Antibody Fv variants against acyl carrier protein

Target, acyl carrier protein: MEITAPDVVDAIGSVMDELSHMQPDDAFADLDIDSLTLVEAAVILSNKFGVRVDEFELADAGNAHAAAAMLTNRLAPRNAS

Starting heavy and light variable domains: VH: QVQLQESGPGLVKPSETLSLTCTVSGFSLSGIHWHWVRQAPGKGLEWLGVIFASGGTVYNTPFTSRLTISVDTSKNQFSLKLSSVTAADTAVYYCARSDDYALEHWGQGTLVTVSS VL: EIVLTQSPDFQSVTPKEKVTITCRASQSVVNRLHWYQQKPDQSPKLLIKHTYDLESGIPSRFSGSGSGTDFTLTINSLEAEDAATYYCQQSLGGLSTFGQGTKLEIK

Structure prediction before any mutation:
């Protein structure tokens, strides 16, 4: 399964109106995103895609493109546990 | 000054739904980061969940199937519903506000007893 | 789930002495670790947020340190009013947990 940058943008933007205009290559730092907004975004992505990410990992990714790559790499095979 | 006040029935029967409301004064609910925490008698604090400004929620894992947190901005209130309660759900329930990741403002707590 | 384990569970302490309470996380919480004081029949009160940021109105004898998985709350000169139960809390990624608590009593 591959998570794409549009998947990340749509997941965040469908819930957070202030980020509904975000583009895949927009740097999070340029979007006036404070640290609490990053926590909300991390929660949305974690819930949507079934993987855990935190606000520091999302900030380190820097944009939706890198976030999608990070999320894709973190996908486990269908979880047996 | 921020004030939070829990309200709701102090006694709930097993298998029914525990329902509490937190009334907030001194702040607008816009930009909402509101938590519920509980404490069983003689026990430690247990985080239940949060509702964010976006309306998104996160629930502590044991409660994901039973817990609903919601907000009513017109009344400056947010609510907790916990379904299918047992005696293990007897606790003091606190509402709390988070401005900066920590729980900076707490209500005074309300005891809810689950008993037949 | 990130589990927070406090040490000790209980301590009887003498006024004016230095007290340390530890909190160990099962995985890194970076600096998203906060400390609370709860006196009998009262709501918890935030003491320290983000590991070491003292809340307004909290006496300077309280301090926090640590990072990642190992955190410490220190009371440098214990006062009688500090008899309480202390909790650590982590908030990483919006999914929070509390430690089991440390009860301090004055001897």
């Amino acid at each position: 399964m591959e998570i794409t940058a549009p998947d990340v943008v749509d997941a965040i933007g469908s819930v957070m109106d202030e980020l509904s205009h975000m583009q895949p290559d927009d740097a999070f730092a340029d979007l006036d995103i404070d640290s609490l907004t990053l926590v909300e975004a991390a929660v949305i992505l974690s819930n949507k895609f079934g993987v855990r990410v935190d606000e520091f990992e999302l900030a380190d990714a820097g944009n939706a493109h890198a976030a999608a790559a990070m999320l894709t790499n973190r996908l486990a095979p269908r979880n047996a546990s | 000054q921020v004030q939070l006040q829990e309200s709701g029935p102090g006694l709930v029967k097993p298998s029914e739904t525990l329902s509490l409301t937190c009334t907030v004064s001194g702040f607008s609910l816009s930009g909402i980061h509101w938590h519920w925490v509980r404490q069983a008698p003689g026990k430690g604090l247990e985080w239940l969940g949060v509702i964010f400004a976006s309306g998104g929620t996160v629930y502590n894992t044991p409660f994901t199937s039973r817990l609903t947190i919601s907000v009513d901005t017109s009344k400056n209130q947010f609510s907790l519903k916990l379904s299918s309660v047992t005696a293990a759900d007897t606790a003091v329930y606190y509402c709390a506000r988070s401005d900066d990741y920590a729980l900076e403002h707490w209500g005074q707590g309300t005891l809810v007893t689950v008993s037949s | 789930e990130i589990v927070l384990t406090q040490s000790p569970d209980f301590q009887s302490v003498t006024p004016k002495e230095k007290v340390t309470i530890t909190c160990r996380a099962s995985q890194s919480v970076v600096n998203r670790l906060h400390w609370y004081q709860q006196k009998p029949d009262q709501s918890p009160k935030l003491l320290i947020k983000h590991t070491y940021d003292l809340e307004s109105g909290i006496p300077s004898r309280f301090s926090g340190s640590g990072s990642g998985t190992d955190f410490t709350l220190t009371i440098n000169s214990l006062e009688a009013e500090d008899a309480a139960t202390y909790y650590c809390q982590q908030s990483l990624g919006g999914l929070s947990t509390f430690g089991q608590g440390t009860k301090l009593e004055i001897k």

Numbering is sequential along each chain, and binder residues are marked heavy or light. The heavy chain faces a helical stretch of the target, where nonpolar Leu36, Val39 and Val43 lie beside Ser35 and Glu40. The light chain meets a more charged patch made of target Arg52, Asp54, Glu55 and Phe56. All structures and binding effects here are computed, not measured.

The first candidate has asparagine in place of heavy Phe52, a CDR-H2 residue that rests against target Val39, Glu40 and Val43. Predicted affinity falls sharply, and no reliable binding arrangement emerges. A small polar amide probably cannot cover the two valines as the ring does.

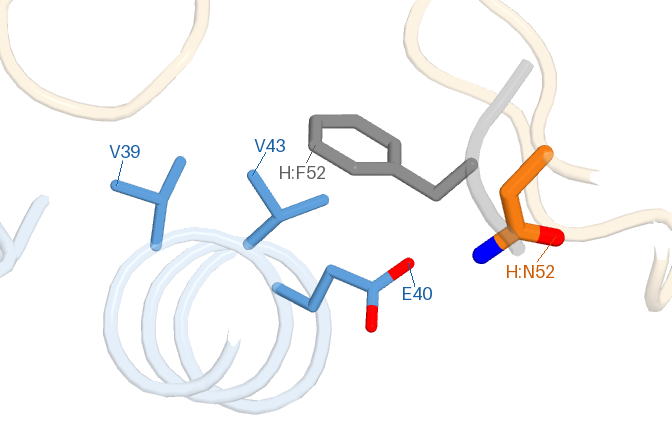
Asparagine (orange) in place of heavy Phe52 (gray), with target Val39, Glu40 and Val43 (blue). Dashes in these pictures mark polar contacts in a single prediction; the text goes by what most predictions agree on, which may be fewer bonds.

The next candidate pairs lysine in place of heavy Phe52 with arginine in place of light Leu92, which touches target Asp54 and Phe56 from CDR-L3. Together they are expected to hurt badly. The complex cannot be modelled with confidence. Both put a charge where a nonpolar side chain meets the target, a plausible cost, though their shares cannot be separated.

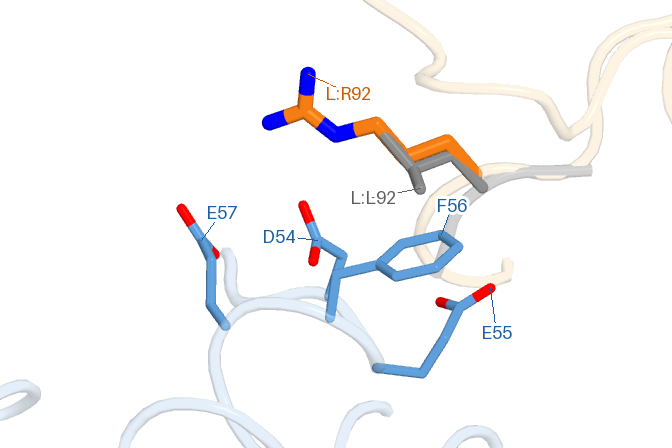
Arginine in place of light Leu92, with target Asp54, Glu55, Phe56 and Glu57.

In CDR-H3, histidine goes in place of heavy Tyr101. The tyrosine lies against target Ser35, Leu36 and Val39, hydrogen-bonding to the serine side chain and to the backbone of the first two. Predicted affinity falls steeply, leaving no dependable pose. Histidine may keep the rigidity of a ring while lacking the reach for those bonds.

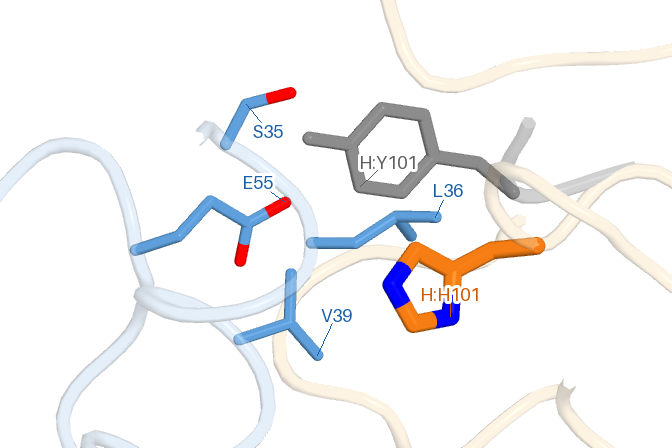
Histidine in place of heavy Tyr101, with target Ser35, Leu36, Val39 and Glu55.

Another candidate has tryptophan in place of heavy Tyr101 and threonine in place of heavy Ala53, which makes a backbone hydrogen bond with target Glu40. Predicted affinity falls far below that of the start, and the binder's placement is uncertain. The larger ring or the branched threonine could crowd the helix, but neither is tested alone.

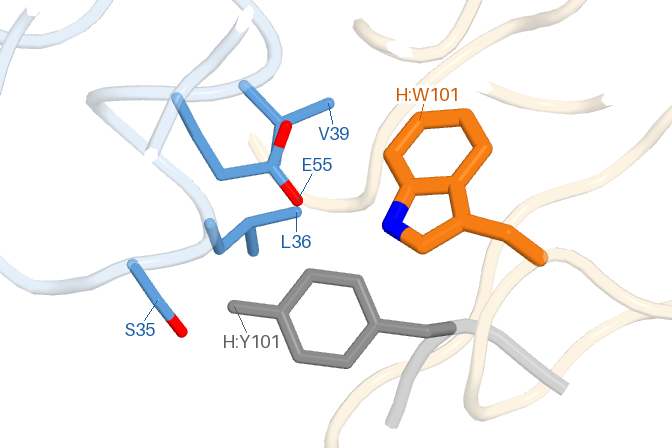
Tryptophan in place of heavy Tyr101, with target Ser35, Leu36, Val39 and Glu55.

Light Arg32, in CDR-L1, forms a salt bridge with target Glu55 and leans on target Phe56. Asparagine in its place is expected to hurt greatly. There is no trustworthy complex to inspect, but a short neutral side chain cannot keep the charge pair, which likely contributes to the loss.

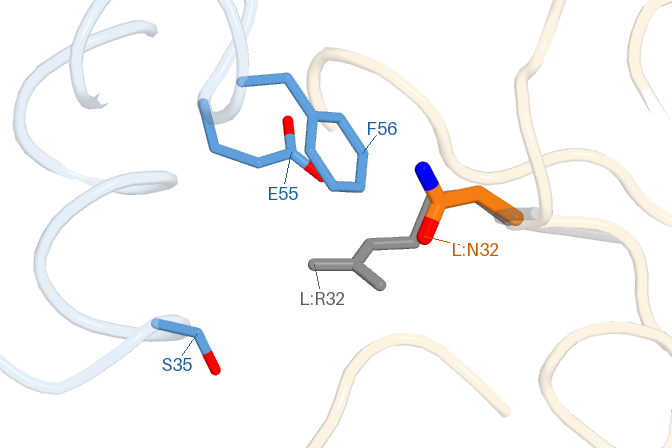
Asparagine in place of light Arg32, with target Ser35, Glu55 and Phe56.

Two CDR-L3 substitutions come together: lysine in place of light Leu92 and phenylalanine in place of light Gly94. The leucine contacts target Asp54 and Phe56, while the glycine only grazes target Val39 and Val43. Predicted affinity falls a long way, with no settled pose. Lost nonpolar packing at one position or excess bulk at the other could be responsible.

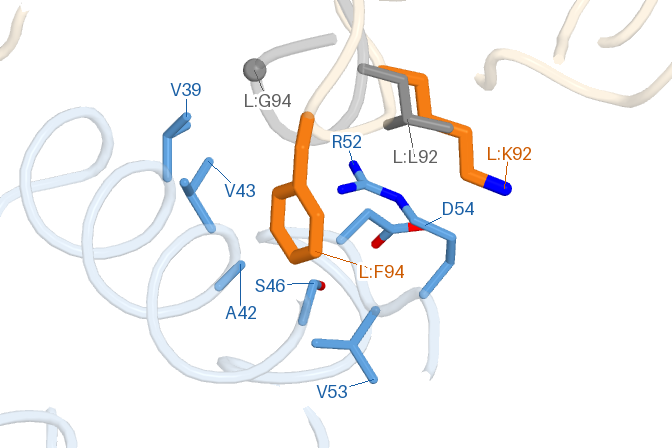
Lysine in place of light Leu92 and phenylalanine in place of light Gly94, with target Val39, Val43, Arg52 and Asp54.

Tyrosine in place of light Gly94 changes that lightly contacting position alone. It is expected to hurt severely, and the model finds no convincing fit. Sparse contact need not mean spare room: the loop may depend on glycine's small size or its backbone freedom.

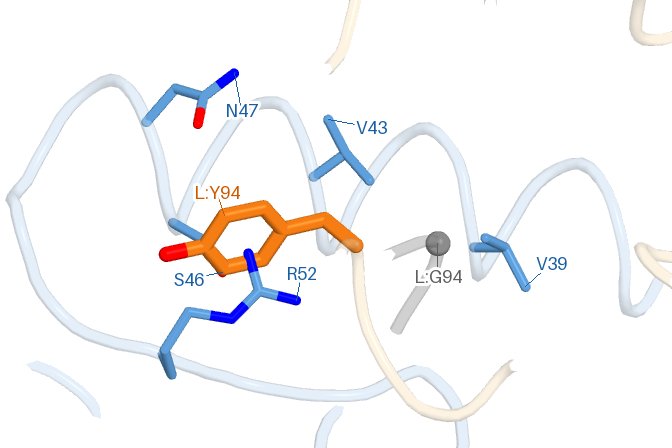
Tyrosine in place of light Gly94, with target Val39, Val43, Ser46, Asn47 and Arg52.

Methionine in place of heavy Tyr101 exchanges the ring that meets target Ser35, Leu36 and Val39 for a flexible nonpolar chain. Predicted affinity rises sharply, and this candidate replaces the start as the best design so far. Methionine merely brushes target Val39 and gives up the hydrogen bonds, while light Arg32 gains packing against target Glu55. These contacts do not explain so large a gain. Possibly a pliable chain lets the interface settle in a way that rings do not.

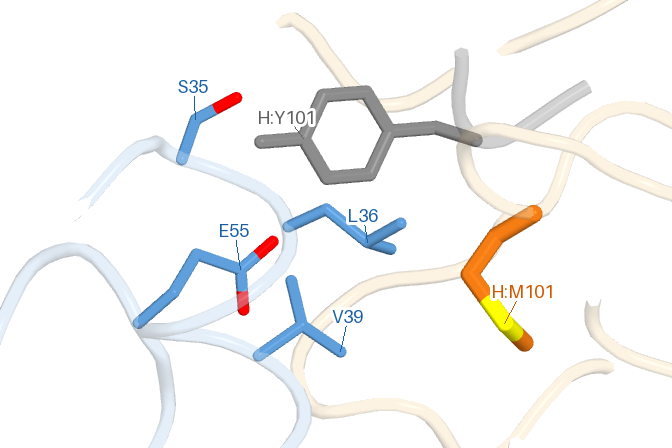
Methionine in place of heavy Tyr101, with target Ser35, Leu36, Val39 and Glu55.

With heavy Met101 carried forward, a candidate adds histidine in place of light Arg32 and tyrosine in place of light Leu92. Between them, the old residues cover target Asp54, Glu55 and Phe56. Predicted affinity falls, so neither is kept. Light His32 touches and hydrogen-bonds to target Asp54. Light Tyr92 lies along target Arg52, Val53 and Asp54, with a backbone hydrogen bond to Arg52 and another hydrogen bond to target Glu57.

The binder also shifts, bringing light Ile2 against target Arg52. Heavy Phe52 leaves target Val39, light Val30 leaves target Phe56, and heavy Thr57 loses a backbone hydrogen bond with target Asn47. The new contacts apparently do not repay these losses and the missing salt bridge.

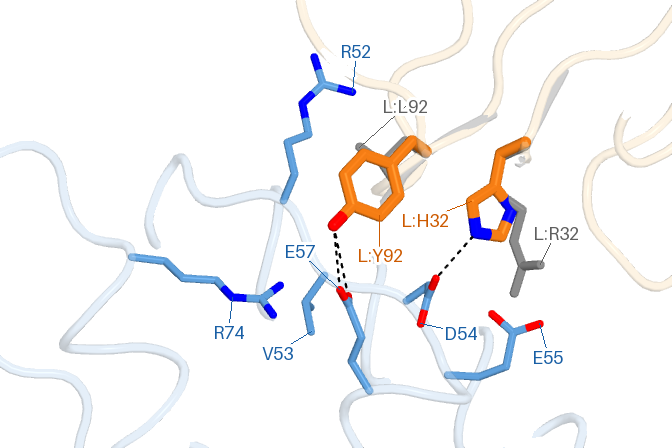
Tyrosine in place of light Leu92 and histidine in place of light Arg32, with target Arg52, Val53, Asp54, Glu55 and Glu57.

Histidine in place of light Leu92, beside target Asp54 and Phe56, is tried as a single substitution. It is expected to hurt badly and yields no credible pose. The target's phenyl ring may prefer leucine's nonpolar surface to a polar imidazole.

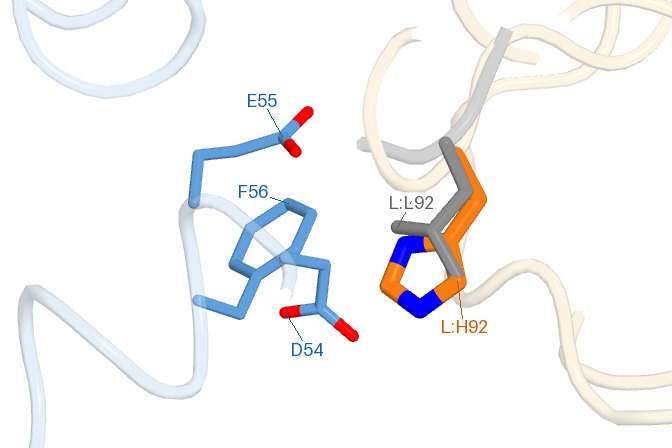
Histidine in place of light Leu92, with target Asp54, Glu55 and Phe56.

In CDR-H1, arginine goes in place of heavy Ile32, which has no consistent contact with the target. Predicted affinity is essentially unchanged, and isoleucine stays. Arginine does not engage the target either, which probably explains why such different chemistry matters so little.

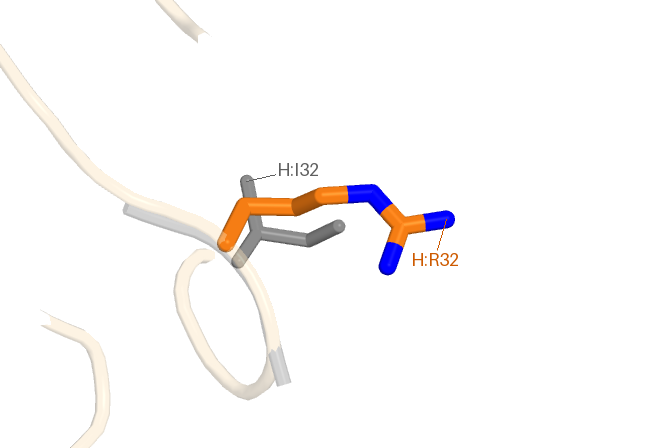
Arginine in place of heavy Ile32, with no target residue near enough to draw.

Light Gly93 makes backbone hydrogen bonds with target Arg52 and Glu55 from CDR-L3. With tryptophan in its place, predicted affinity falls drastically and the binding arrangement is unresolved. The bulky ring probably prevents the close approach those bonds require.

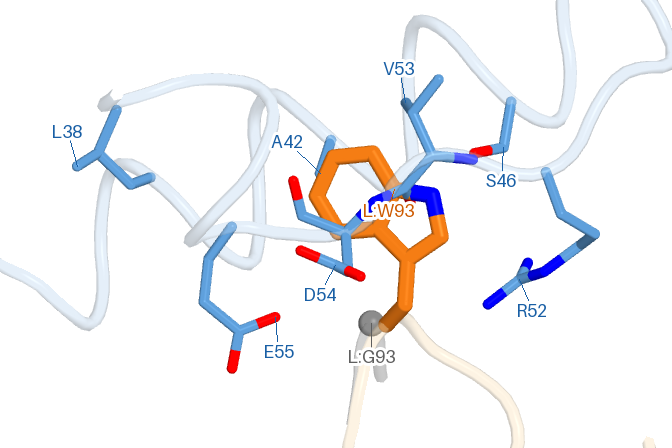
Tryptophan in place of light Gly93, with target Arg52, Val53, Asp54 and Glu55.

Proline in place of heavy Gly56 alters a CDR-H2 position that lacks a lasting target contact. Predicted affinity rises, and proline joins the best design so far. Its ring sits against target Val15 and Ile44, extending the nonpolar interface. That packing is the likely benefit, perhaps aided by a stiffer loop.

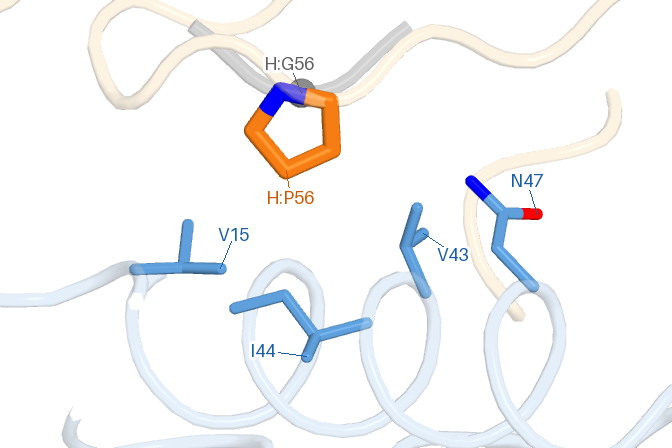
Proline in place of heavy Gly56, with target Val15, Val43, Ile44 and Asn47.

Alanine in place of heavy His33, in CDR-H1, comes with valine in place of heavy Asp100, in CDR-H3. The histidine rests on target Leu36, which the aspartate only skims. The pair is expected to help, and both are carried forward. Alanine makes no lasting contact, but valine sits against target Ser35 and Leu36, and heavy Phe52 now reaches that leucine too. Nonpolar neighbours plausibly suit it better than a carboxylate does, though neither substitution can be credited alone.

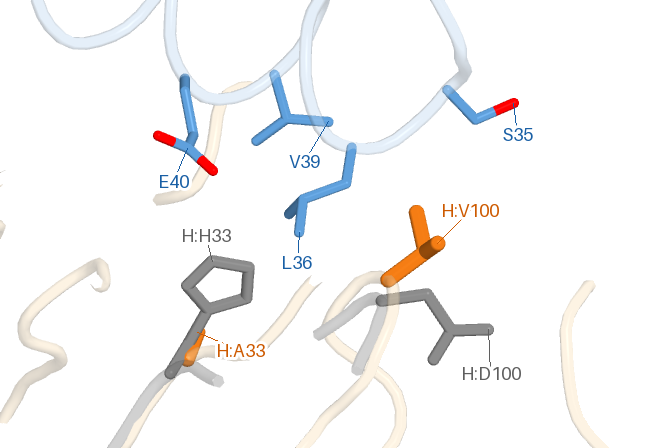
Valine in place of heavy Asp100 and alanine in place of heavy His33, with target Ser35, Leu36, Val39 and Glu40.

Histidine in place of light Arg32, the partner of target Glu55 and Phe56, is now tried singly. Predicted affinity falls, and arginine stays. Histidine still touches both residues, but a hydrogen bond to Glu55 replaces the salt bridge. Heavy Val100 loses target Ser35 and Leu36, while heavy Met101 gains that leucine and heavy Ser54 gains contact with target Val15 and a backbone hydrogen bond with target Glu40. The lost charge pair and valine packing probably outweigh these additions.

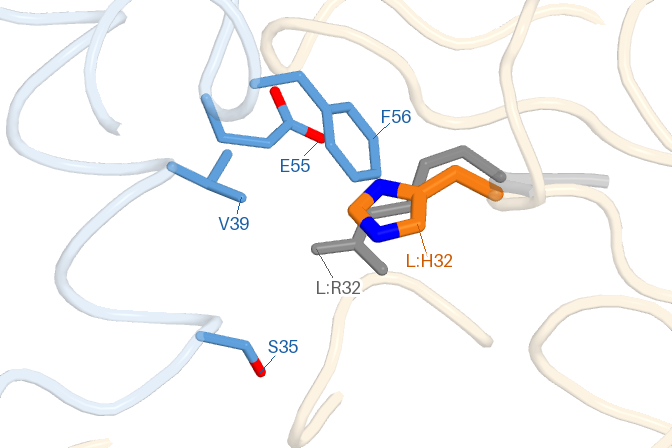
Histidine in place of light Arg32, with target Ser35, Val39, Glu55 and Phe56.

The best design overall carries heavy Ala33, Pro56, Val100 and Met101 with an unchanged light chain. Its interface is modelled with confidence, and its predicted affinity is far above that of the start.

Final sequences: VH: QVQLQESGPGLVKPSETLSLTCTVSGFSLSGIAWHWVRQAPGKGLEWLGVIFASGPTVYNTPFTSRLTISVDTSKNQFSLKLSSVTAADTAVYYCARSDVMALEHWGQGTLVTVSS VL: EIVLTQSPDFQSVTPKEKVTITCRASQSVVNRLHWYQQKPDQSPKLLIKHTYDLESGIPSRFSGSGSGTDFTLTINSLEAEDAATYYCQQSLGGLSTFGQGTKLEIK

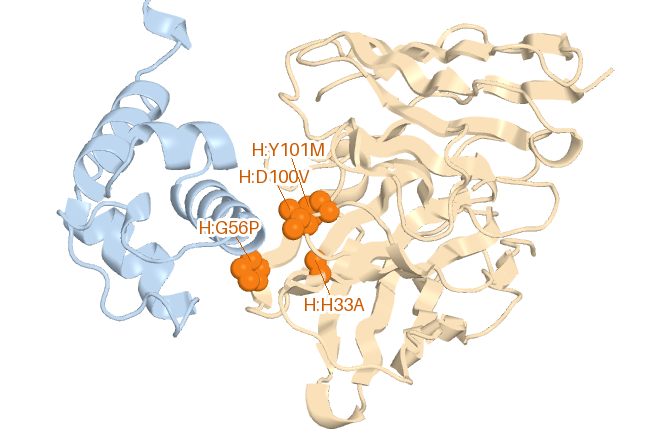
The final complex, with the target in pale blue, the binder in pale orange and the substituted side chains as orange spheres.

Against this target, the predictions favor nonpolar heavy-chain cover for the helical face: Phe52 over target Leu36, Val39 and Val43, Val58 on target Val43, Pro56 on target Val15 and Ile44, and Val100, tested only with Ala33, on target Ser35 and Leu36. Heavy Ser54 and Thr57 add hydrogen bonds with target Glu40 and Asn47, respectively. At heavy position 101, flexible methionine is preferred to the rings tried.

On the light chain, they favor Arg32 paired with target Glu55, nonpolar Val30 and Leu92 around target Phe56, Leu95 against target Arg52, and glycines at positions 93 and 94. They argue against aromatic bulk at those glycines, loss of the positive charge at light position 32, and polar or charged side chains at heavy position 52 or light position 92.